The target was a protein from monotremes that contains the N-terminal domain of spermatogenesis-associated protein 6. The site considered here combined a helix near the end of the target chain with neighbouring strands and loops.

Target sequence: MPLKLSVELEIRAVTCQGAFLPEKNVYLSVCNLNQYRATECFPPVFPIEIQHTMNFEKVFRNASEPADILELLECYTTKFELIQLVHPEGEILAFYEENTRQFLFPESTLPSSNDKVDREVVMKKIRGFPDLAPKIEFSTQTSIKDIPSSLRMRFVEENLRVLRSALCNQEESNQEKQE

The binder was a helical miniprotein of 66 residues.

Starting sequence: PKISEEELEEIVSEILEEFKKMNPDFDPDEILPALREGIRLYYQLYGGENRKRMIFIITNFFAVYV

Co-folded model of the target and the binder:
Amino acid sequence: MPLKLSVELEIRAVTCQGAFLPEKNVYLSVCNLNQYRATECFPPVFPIEIQHTMNFEKVFRNASEPADILELLECYTTKFELIQLVHPEGEILAFYEENTRQFLFPESTLPSSNDKVDREVVMKKIRGFPDLAPKIEFSTQTSIKDIPSSLRMRFVEENLRVLRSALCNQEESNQEKQE
Amino acid sequence: PKISEEELEEIVSEILEEFKKMNPDFDPDEILPALREGIRLYYQLYGGENRKRMIFIITNFFAVYV
């Protein structure tokens, strides 16, 4: 029976003592479960108070128990990138990556509850940080639920409605980032 | 603007290659109708001028099933 993993990622802030960056906006890009999300753009003044919630879902057709999900998650990498808009494509200033099993279920415990996990991680510097590396403050809340096979098509149809809404809003978001 | 069936299937093929990179064992049969509808919707809203952007957005959206 397929299982659905649901992740709520709340990005609270990016902090860095002593940072000095050009006056171009920054944003955080996240790749989780092979899915990309991005925050709004912010002035490069630390601490950057983001307070942005991202949601990720993944259907695992080859898993029958929650423990199977944990093994499958070992095949994924979660990556944060701090990107500065010094040119249209942006430049990566720092990043953090971690195995997704560890990212979502630190300390290797089974997901017996939907408890919120608060974390702070130190990013790896690439440029713009001559002294201390930036840190990301965030939380995750992860759940796993059964999805009966007979409901899979309805689930896809609901996500198509979500796609329509996202596409209608994307032109506005791109204009903001391209300013 | 309406996408031709030939162009639609070309875009489907490109997206399925991205899915194979994500999951080599992925069987797309259940999602193909929704994938085609998603491509048609994008084309209706934005046309086909930026194919790489269309492929990225739609691939990113359907990755939940891959």

On the target, the helical part of the site ran from Arg152 to Glu171, while the strands and loops supplied Leu33 to Arg37, Glu57 to Val59, and Arg61. All structures and outcomes below came from computation, not from experiment. Each step edited the parent sequence, meaning the best binder so far. The first parent could not be placed on the target with confidence.

Step 1 made Glu30Met in the binder's second helix and Tyr65Asn in its third, and the modelled complex appeared less stable than that of the parent sequence. Neither design had a reliable placement, so contacts could not explain the difference. Both edits were dropped.

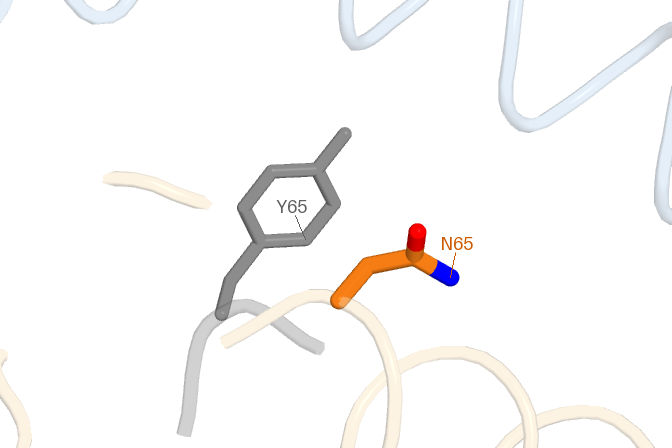
Tyr65Asn, with the old binder laid onto the new pose and no target residue near enough to draw; close-ups show old side chains in gray, new ones in orange and target residues in blue. Throughout, dashed lines are the polar contacts of just the one model drawn; a bond that most other predictions lack is treated as absent in the text.

Step 2 paired Met22Gly with Glu30Gln, and predicted binding moved downward. The placement again remained uncertain. Glycine may have loosened the first helix, and glutamine removed a negative charge, but the effects could not be separated. Neither edit was kept.

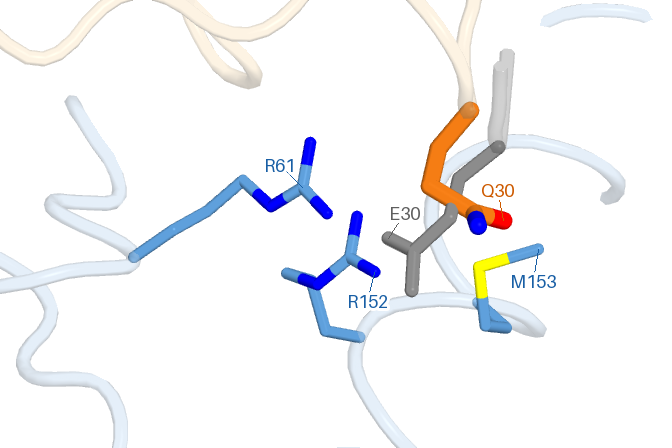
Glu30Gln, shown with target Arg152, Met153 and Arg61.

In step 3, under Tyr42Phe and Tyr46Phe, predicted binding was impaired. Both second-helix positions retained their rings and lost their hydroxyl groups. With no trustworthy pose, the loss could not be traced to a contact, and the tyrosines stayed.

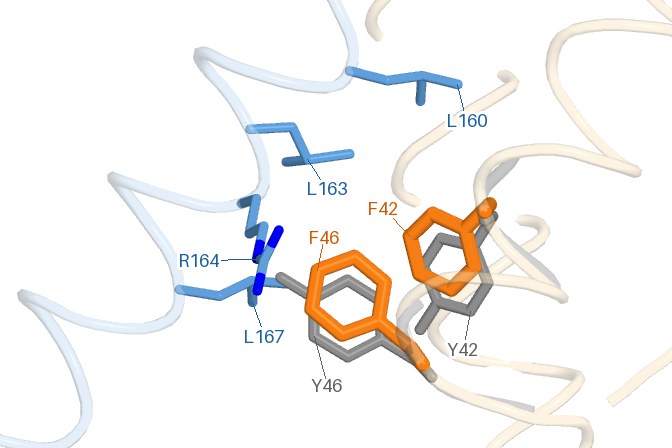
Tyr42Phe and Tyr46Phe, with the old binder laid onto the new pose, beside target Leu160, Leu163, Arg164 and Leu167.

Step 4 made Arg53Lys and Phe61His in the third helix, and binding was expected to be comparable. This variant could, however, be placed. Binder His61 hydrogen-bonded to the side chain and backbone of target Asn159 and rested against target Val162 and Leu163, while binder Lys53 only grazed target Asn174. A definite pose did not by itself make a better design, and the parent sequence stood.

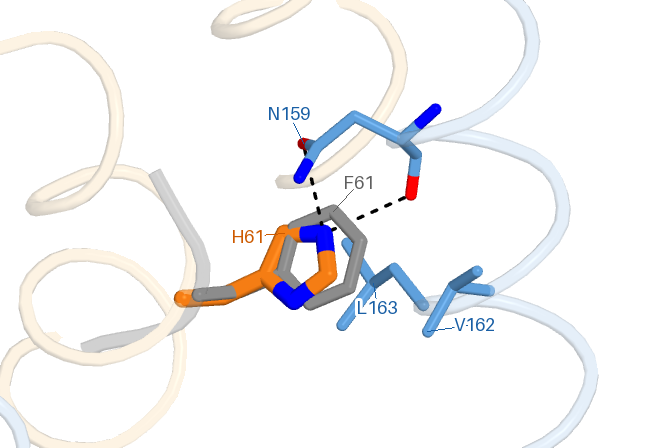
Phe61His, shown with target Asn159, Val162 and Leu163.

Carrying Ala63Met, the modelled complex of step 5 appeared more stable than that of the parent sequence. The binder now had a credible placement, in which Met63, on its third helix, lay against target Asn34 and Gln35 and made a backbone hydrogen bond to target Lys58. The long, flexible side chain plausibly reached a surface that alanine's methyl group could not. This variant became the parent sequence.

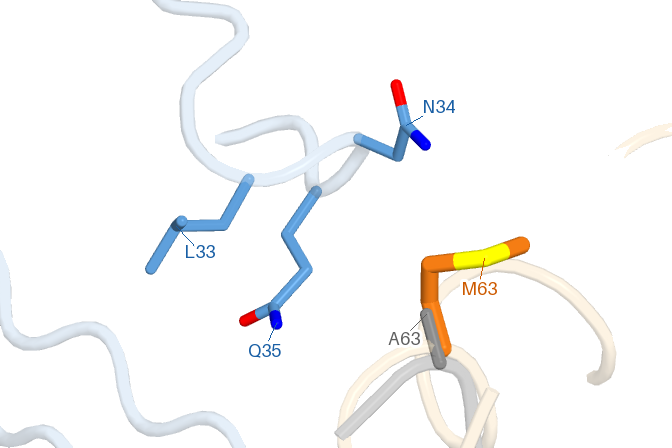
Ala63Met, shown with target Leu33, Asn34 and Gln35.

After Val64Lys in step 6, predicted binding moved neither up nor down. Binder Val64 had leaned on target Glu57, and lysine turned that contact into a salt bridge while keeping the backbone-to-backbone hydrogen bond with target Val59. Binder Met22 also settled against target Asn34. The cost of stripping water from the charges may have offset their attraction. The edit was not adopted.

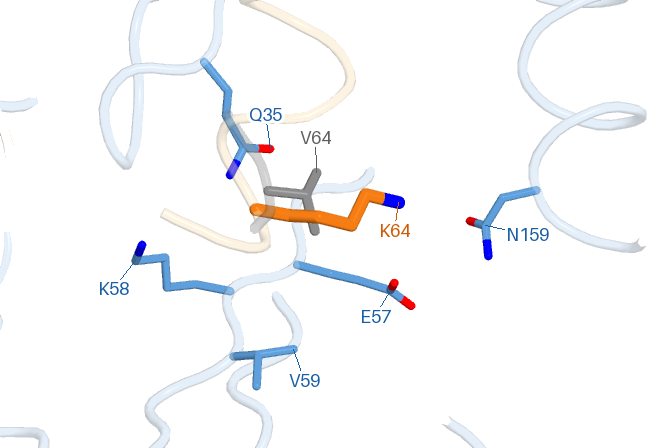
Val64Lys, shown with target Gln35, Glu57, Lys58, Val59 and Asn159.

Under Glu30Lys in step 7, predicted binding was severely impaired. Binder Glu30 had formed a salt bridge with target Arg61, and with lysine there the binder could no longer be placed reliably. Reversing the charge probably replaced attraction with repulsion. Steps 1 and 2 had also removed this acid and fared worse, though alongside other edits. Glutamate stayed.

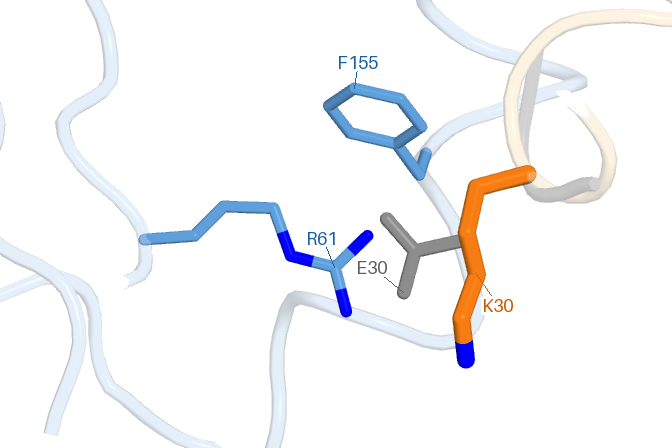
Glu30Lys, with the variant laid onto the earlier pose, beside target Arg61 and Phe155.

With Leu41Val in step 8, binding was predicted to be comparable. From the second helix, both leucine and valine lay against target Arg164 and Leu167, so the shorter hydrophobic side chain apparently sufficed. It offered no advantage, and leucine was retained.

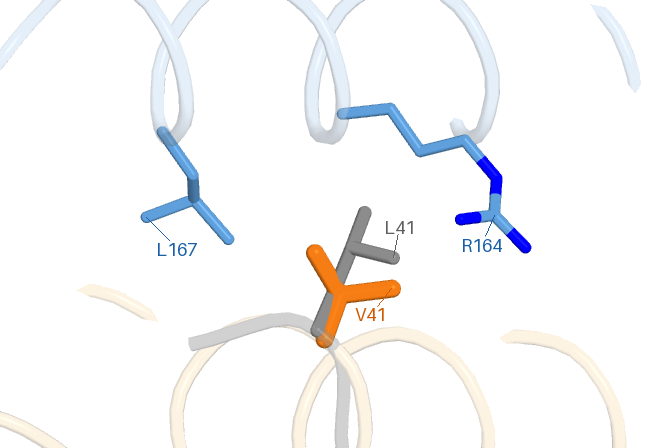
Leu41Val, shown with target Arg164 and Leu167.

Step 9 combined Ile58Gln and Phe61Lys, and the modelled complex appeared far less stable, with no dependable pose. In the parent's third helix, Ile58 had brushed target Leu163, and Phe61 had covered target Val162 and Leu163. Setting an amide and a charge together against this hydrophobic patch may have been costly, although neither edit could be blamed alone. Both were discarded.

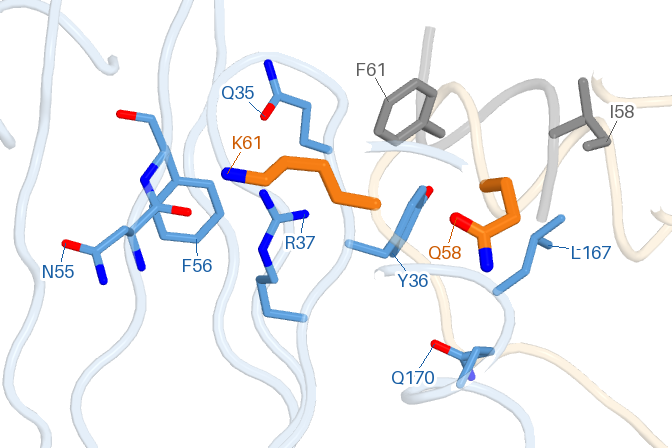
Ile58Gln and Phe61Lys, with the variant laid onto the earlier pose, and target residues including Tyr36, Arg37, Leu167 and Gln170.

Following Ile57Leu in step 10, computed binding stayed about level. Binder Ile57, in the third helix, had only skimmed target Leu167 and Gln170, and leucine made no consistent contact at all. The position seemed peripheral, and the parent sequence was unchanged.

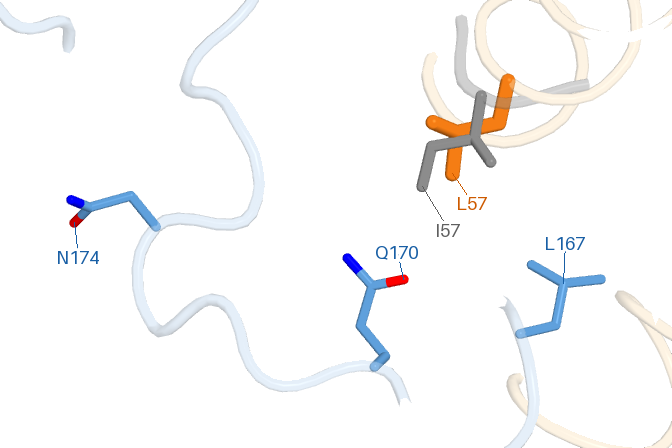
Ile57Leu, shown with target Leu167, Gln170 and Asn174.

In step 11, under Ile57Leu with Tyr65Phe, predicted binding was preserved. Binder Tyr65 had sat against target Val59, Phe155 and Asn159, hydrogen-bonding to the last. Phenylalanine gave up that bond and lay against target Phe155, Val156 and Asn159. Binder Val64 gained contact with target Phe155, and binder Leu57 scarcely reached target Leu167. The ring at position 65 thus seemed able to serve without its hydroxyl, but neither edit was carried forward.

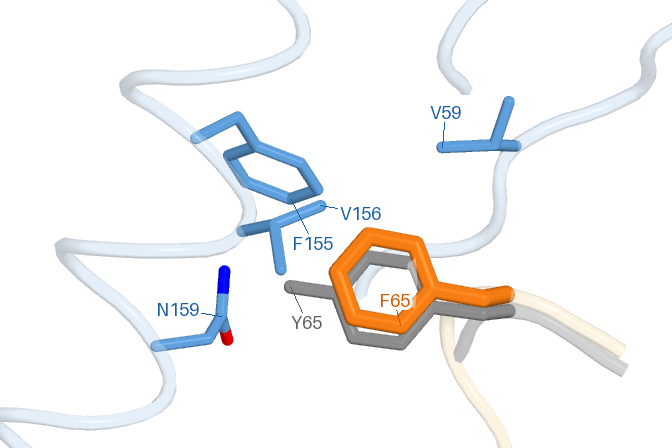
Tyr65Phe, shown with target Val59, Phe155, Val156 and Asn159.

When step 12 made Phe61Gln and Tyr65Phe, binding was predicted to be far better. Binder Phe61 had offered only hydrophobic contact with target Val162 and Leu163. Glutamine still touched Leu163 but also hydrogen-bonded with target Asn159, through both side-chain and backbone groups. Binder Phe65 sat as in step 11. Elsewhere, binder Tyr46 gained a hydrogen bond to the backbone of target Glu171, and binder Val64 met target Lys58.

Since Tyr65Phe had changed little in step 11, the glutamine, whose amide both donates and accepts hydrogen bonds, was a plausible contributor. Yet it was never tested alone, and histidine had made similar bonds in step 4 without a gain, so the credit belonged to the pair. Both edits entered the parent sequence.

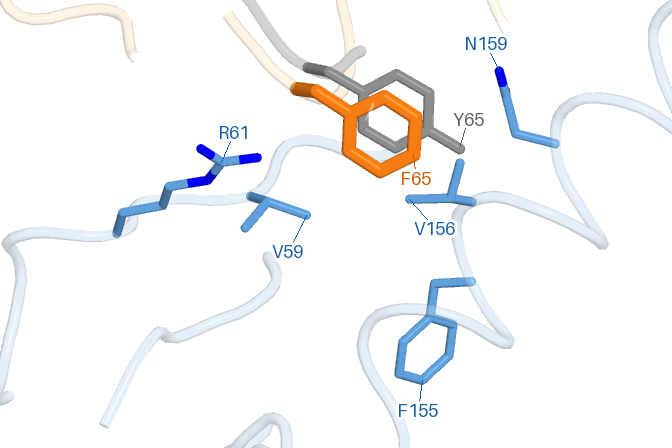
Tyr65Phe, shown with target Val59, Arg61, Phe155, Val156 and Asn159.

Carrying Ile58Met and Phe62Tyr, the modelled complex of step 13 appeared much less stable, and its arrangement became uncertain. Binder Ile58 had lightly touched target Leu163, and binder Phe62 had just reached target Asn159 and Leu163. Such faint contacts did not explain so large a loss; perhaps the edits disturbed the binder's own packing. Both were dropped.

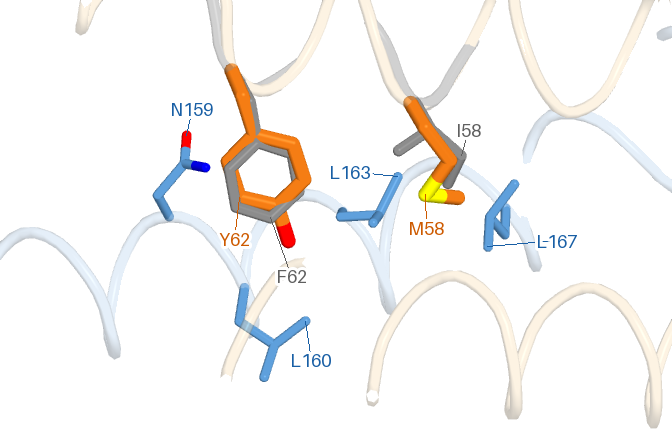
Ile58Met and Phe62Tyr, with the variant laid onto the earlier pose, beside target Asn159, Leu160, Leu163 and Leu167.

After Asp27Ser and Gln61Glu in step 14, predicted binding moved sharply downward, and no reliable placement remained. Binder Asp27 lay in a loop without lasting target contact, whereas binder Gln61 was bonded to target Asn159. Glutamate has nearly the shape of glutamine, but its charged side chain cannot donate a hydrogen bond and would sit beside target Leu163. That made it the likelier cause, though the loop edit could not be excluded. Neither was kept.

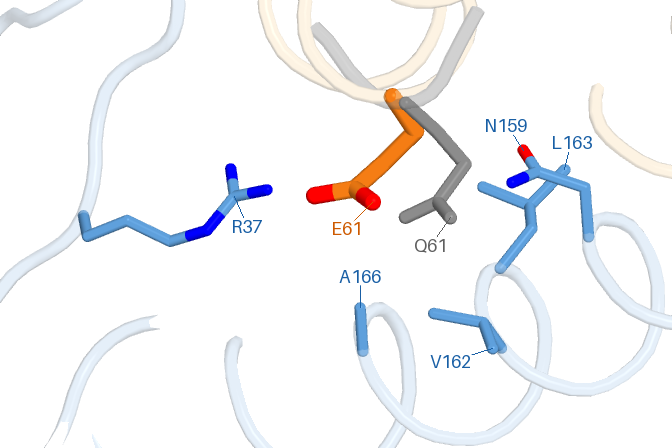
Gln61Glu, shown with target Arg37, Asn159, Val162, Leu163 and Ala166.

Under Met22Tyr and Val64Lys in step 15, predicted binding was improved. Binder Met22 had hardly reached target Asn34, whereas tyrosine rested against it. Binder Lys64 kept valine's backbone bond with target Val59, gave up contact with target Lys58, and added a salt bridge to target Glu57 and a hydrogen bond to target Asn159. Hydrogen bonds were lost between binder Gln61 and the backbone of target Asn159, and between the backbone of binder Met63 and target Lys58. Val64Lys alone had been neutral in an earlier parent, so the gain might have reflected the tyrosine, the lysine's new surroundings, or both. The pair was carried forward.

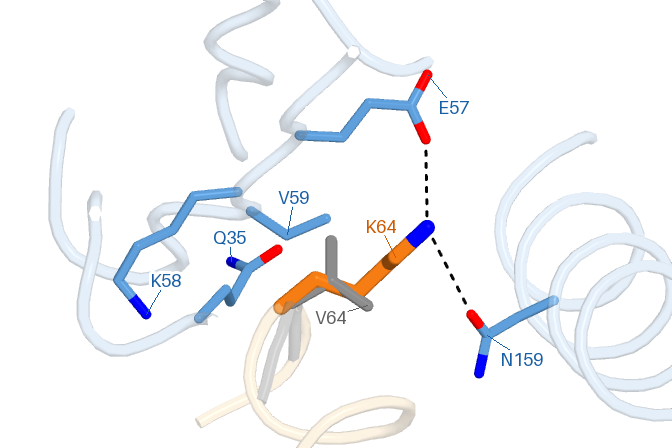
Val64Lys, shown with target Gln35, Glu57, Lys58, Val59 and Asn159.

With Glu30Tyr and Asn60Phe in step 16, binding was expected to be far poorer. Binder Glu30 had formed salt bridges with target Arg61 and Arg152, and binder Asn60 had lain against target Tyr36 and hydrogen-bonded to its backbone. The variant had no convincing pose. Bulky rings presumably could not replace those polar links, although each edit's share was unknown. Both were rejected.

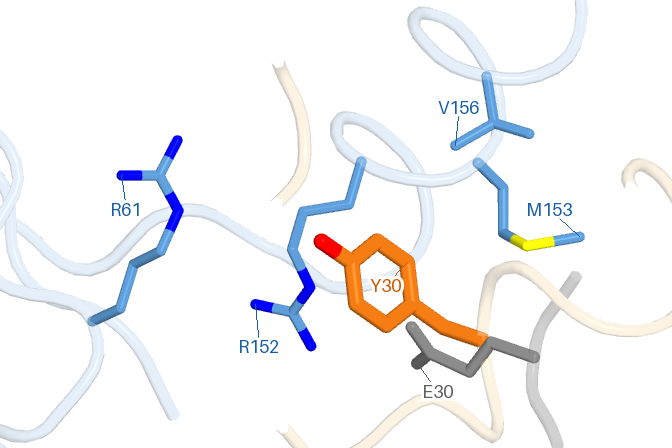
Glu30Tyr, shown with target Arg61, Arg152, Met153 and Val156.

Step 17 made Leu41Val in the newer parent sequence, and the modelled complex appeared about as stable as before. Valine kept contact with target Arg164 but lost target Leu167, while binder Glu37 gained a salt bridge to that arginine. These changes may have cancelled, and leucine stayed.

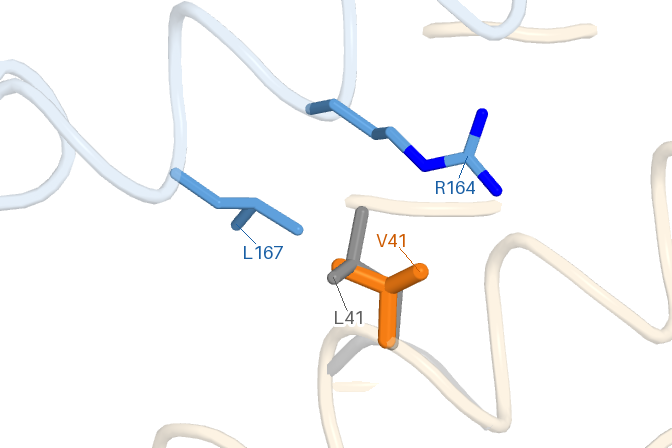
Leu41Val, shown with target Arg164 and Leu167.

The best design overall was that of step 15, carrying Met22Tyr, Phe61Gln, Ala63Met, Val64Lys and Tyr65Phe. It was predicted to bind far better than the start, and its interface was modelled with confidence.

Final sequence: PKISEEELEEIVSEILEEFKKYNPDFDPDEILPALREGIRLYYQLYGGENRKRMIFIITNQFMKFV

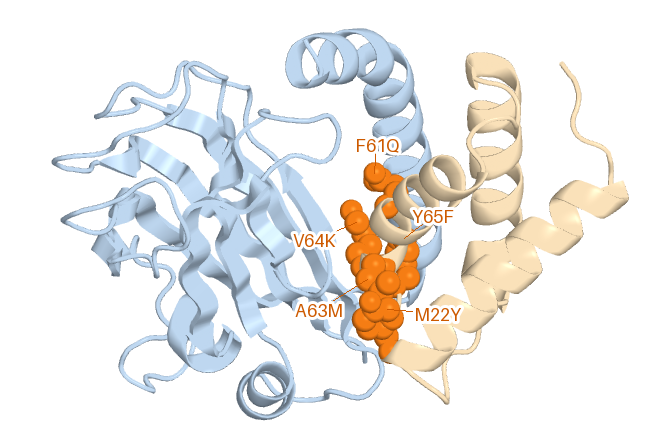
The whole final complex, with the target in pale blue, the binder in pale orange and side chains that differ from the start as orange spheres.

The predictions favored a binder whose third helix engaged both parts of the site. Toward the target's strands and loops, they favored a long methionine at binder position 63 against target Asn34 and Gln35, and an asparagine at 60 bonded to the backbone of target Tyr36. Binder position 64 held target Val59 through its backbone with either valine or lysine; lysine, paired with target Glu57, was preferred in company with binder Tyr22. Toward the target's helix, the favored combination was a neutral amide at binder position 61 for target Asn159 and an aromatic ring at 65 against target Phe155 and Val156.

On the binder's second helix, the predictions favored an acid at position 30 facing target Arg61 and Arg152. Binder Leu41, Tyr42, Leu45 and Tyr46 surrounded target Leu167, and conservative hydrophobic swaps were tolerated at 41 and at third-helix position 57. The clearest thing to avoid was a positive charge at binder position 30. Paired edits also argued, less directly, against removing that acid, placing either charge at 61, putting a ring at 60, replacing Ile58 or Phe62, or stripping the hydroxyls from Tyr42 and Tyr46.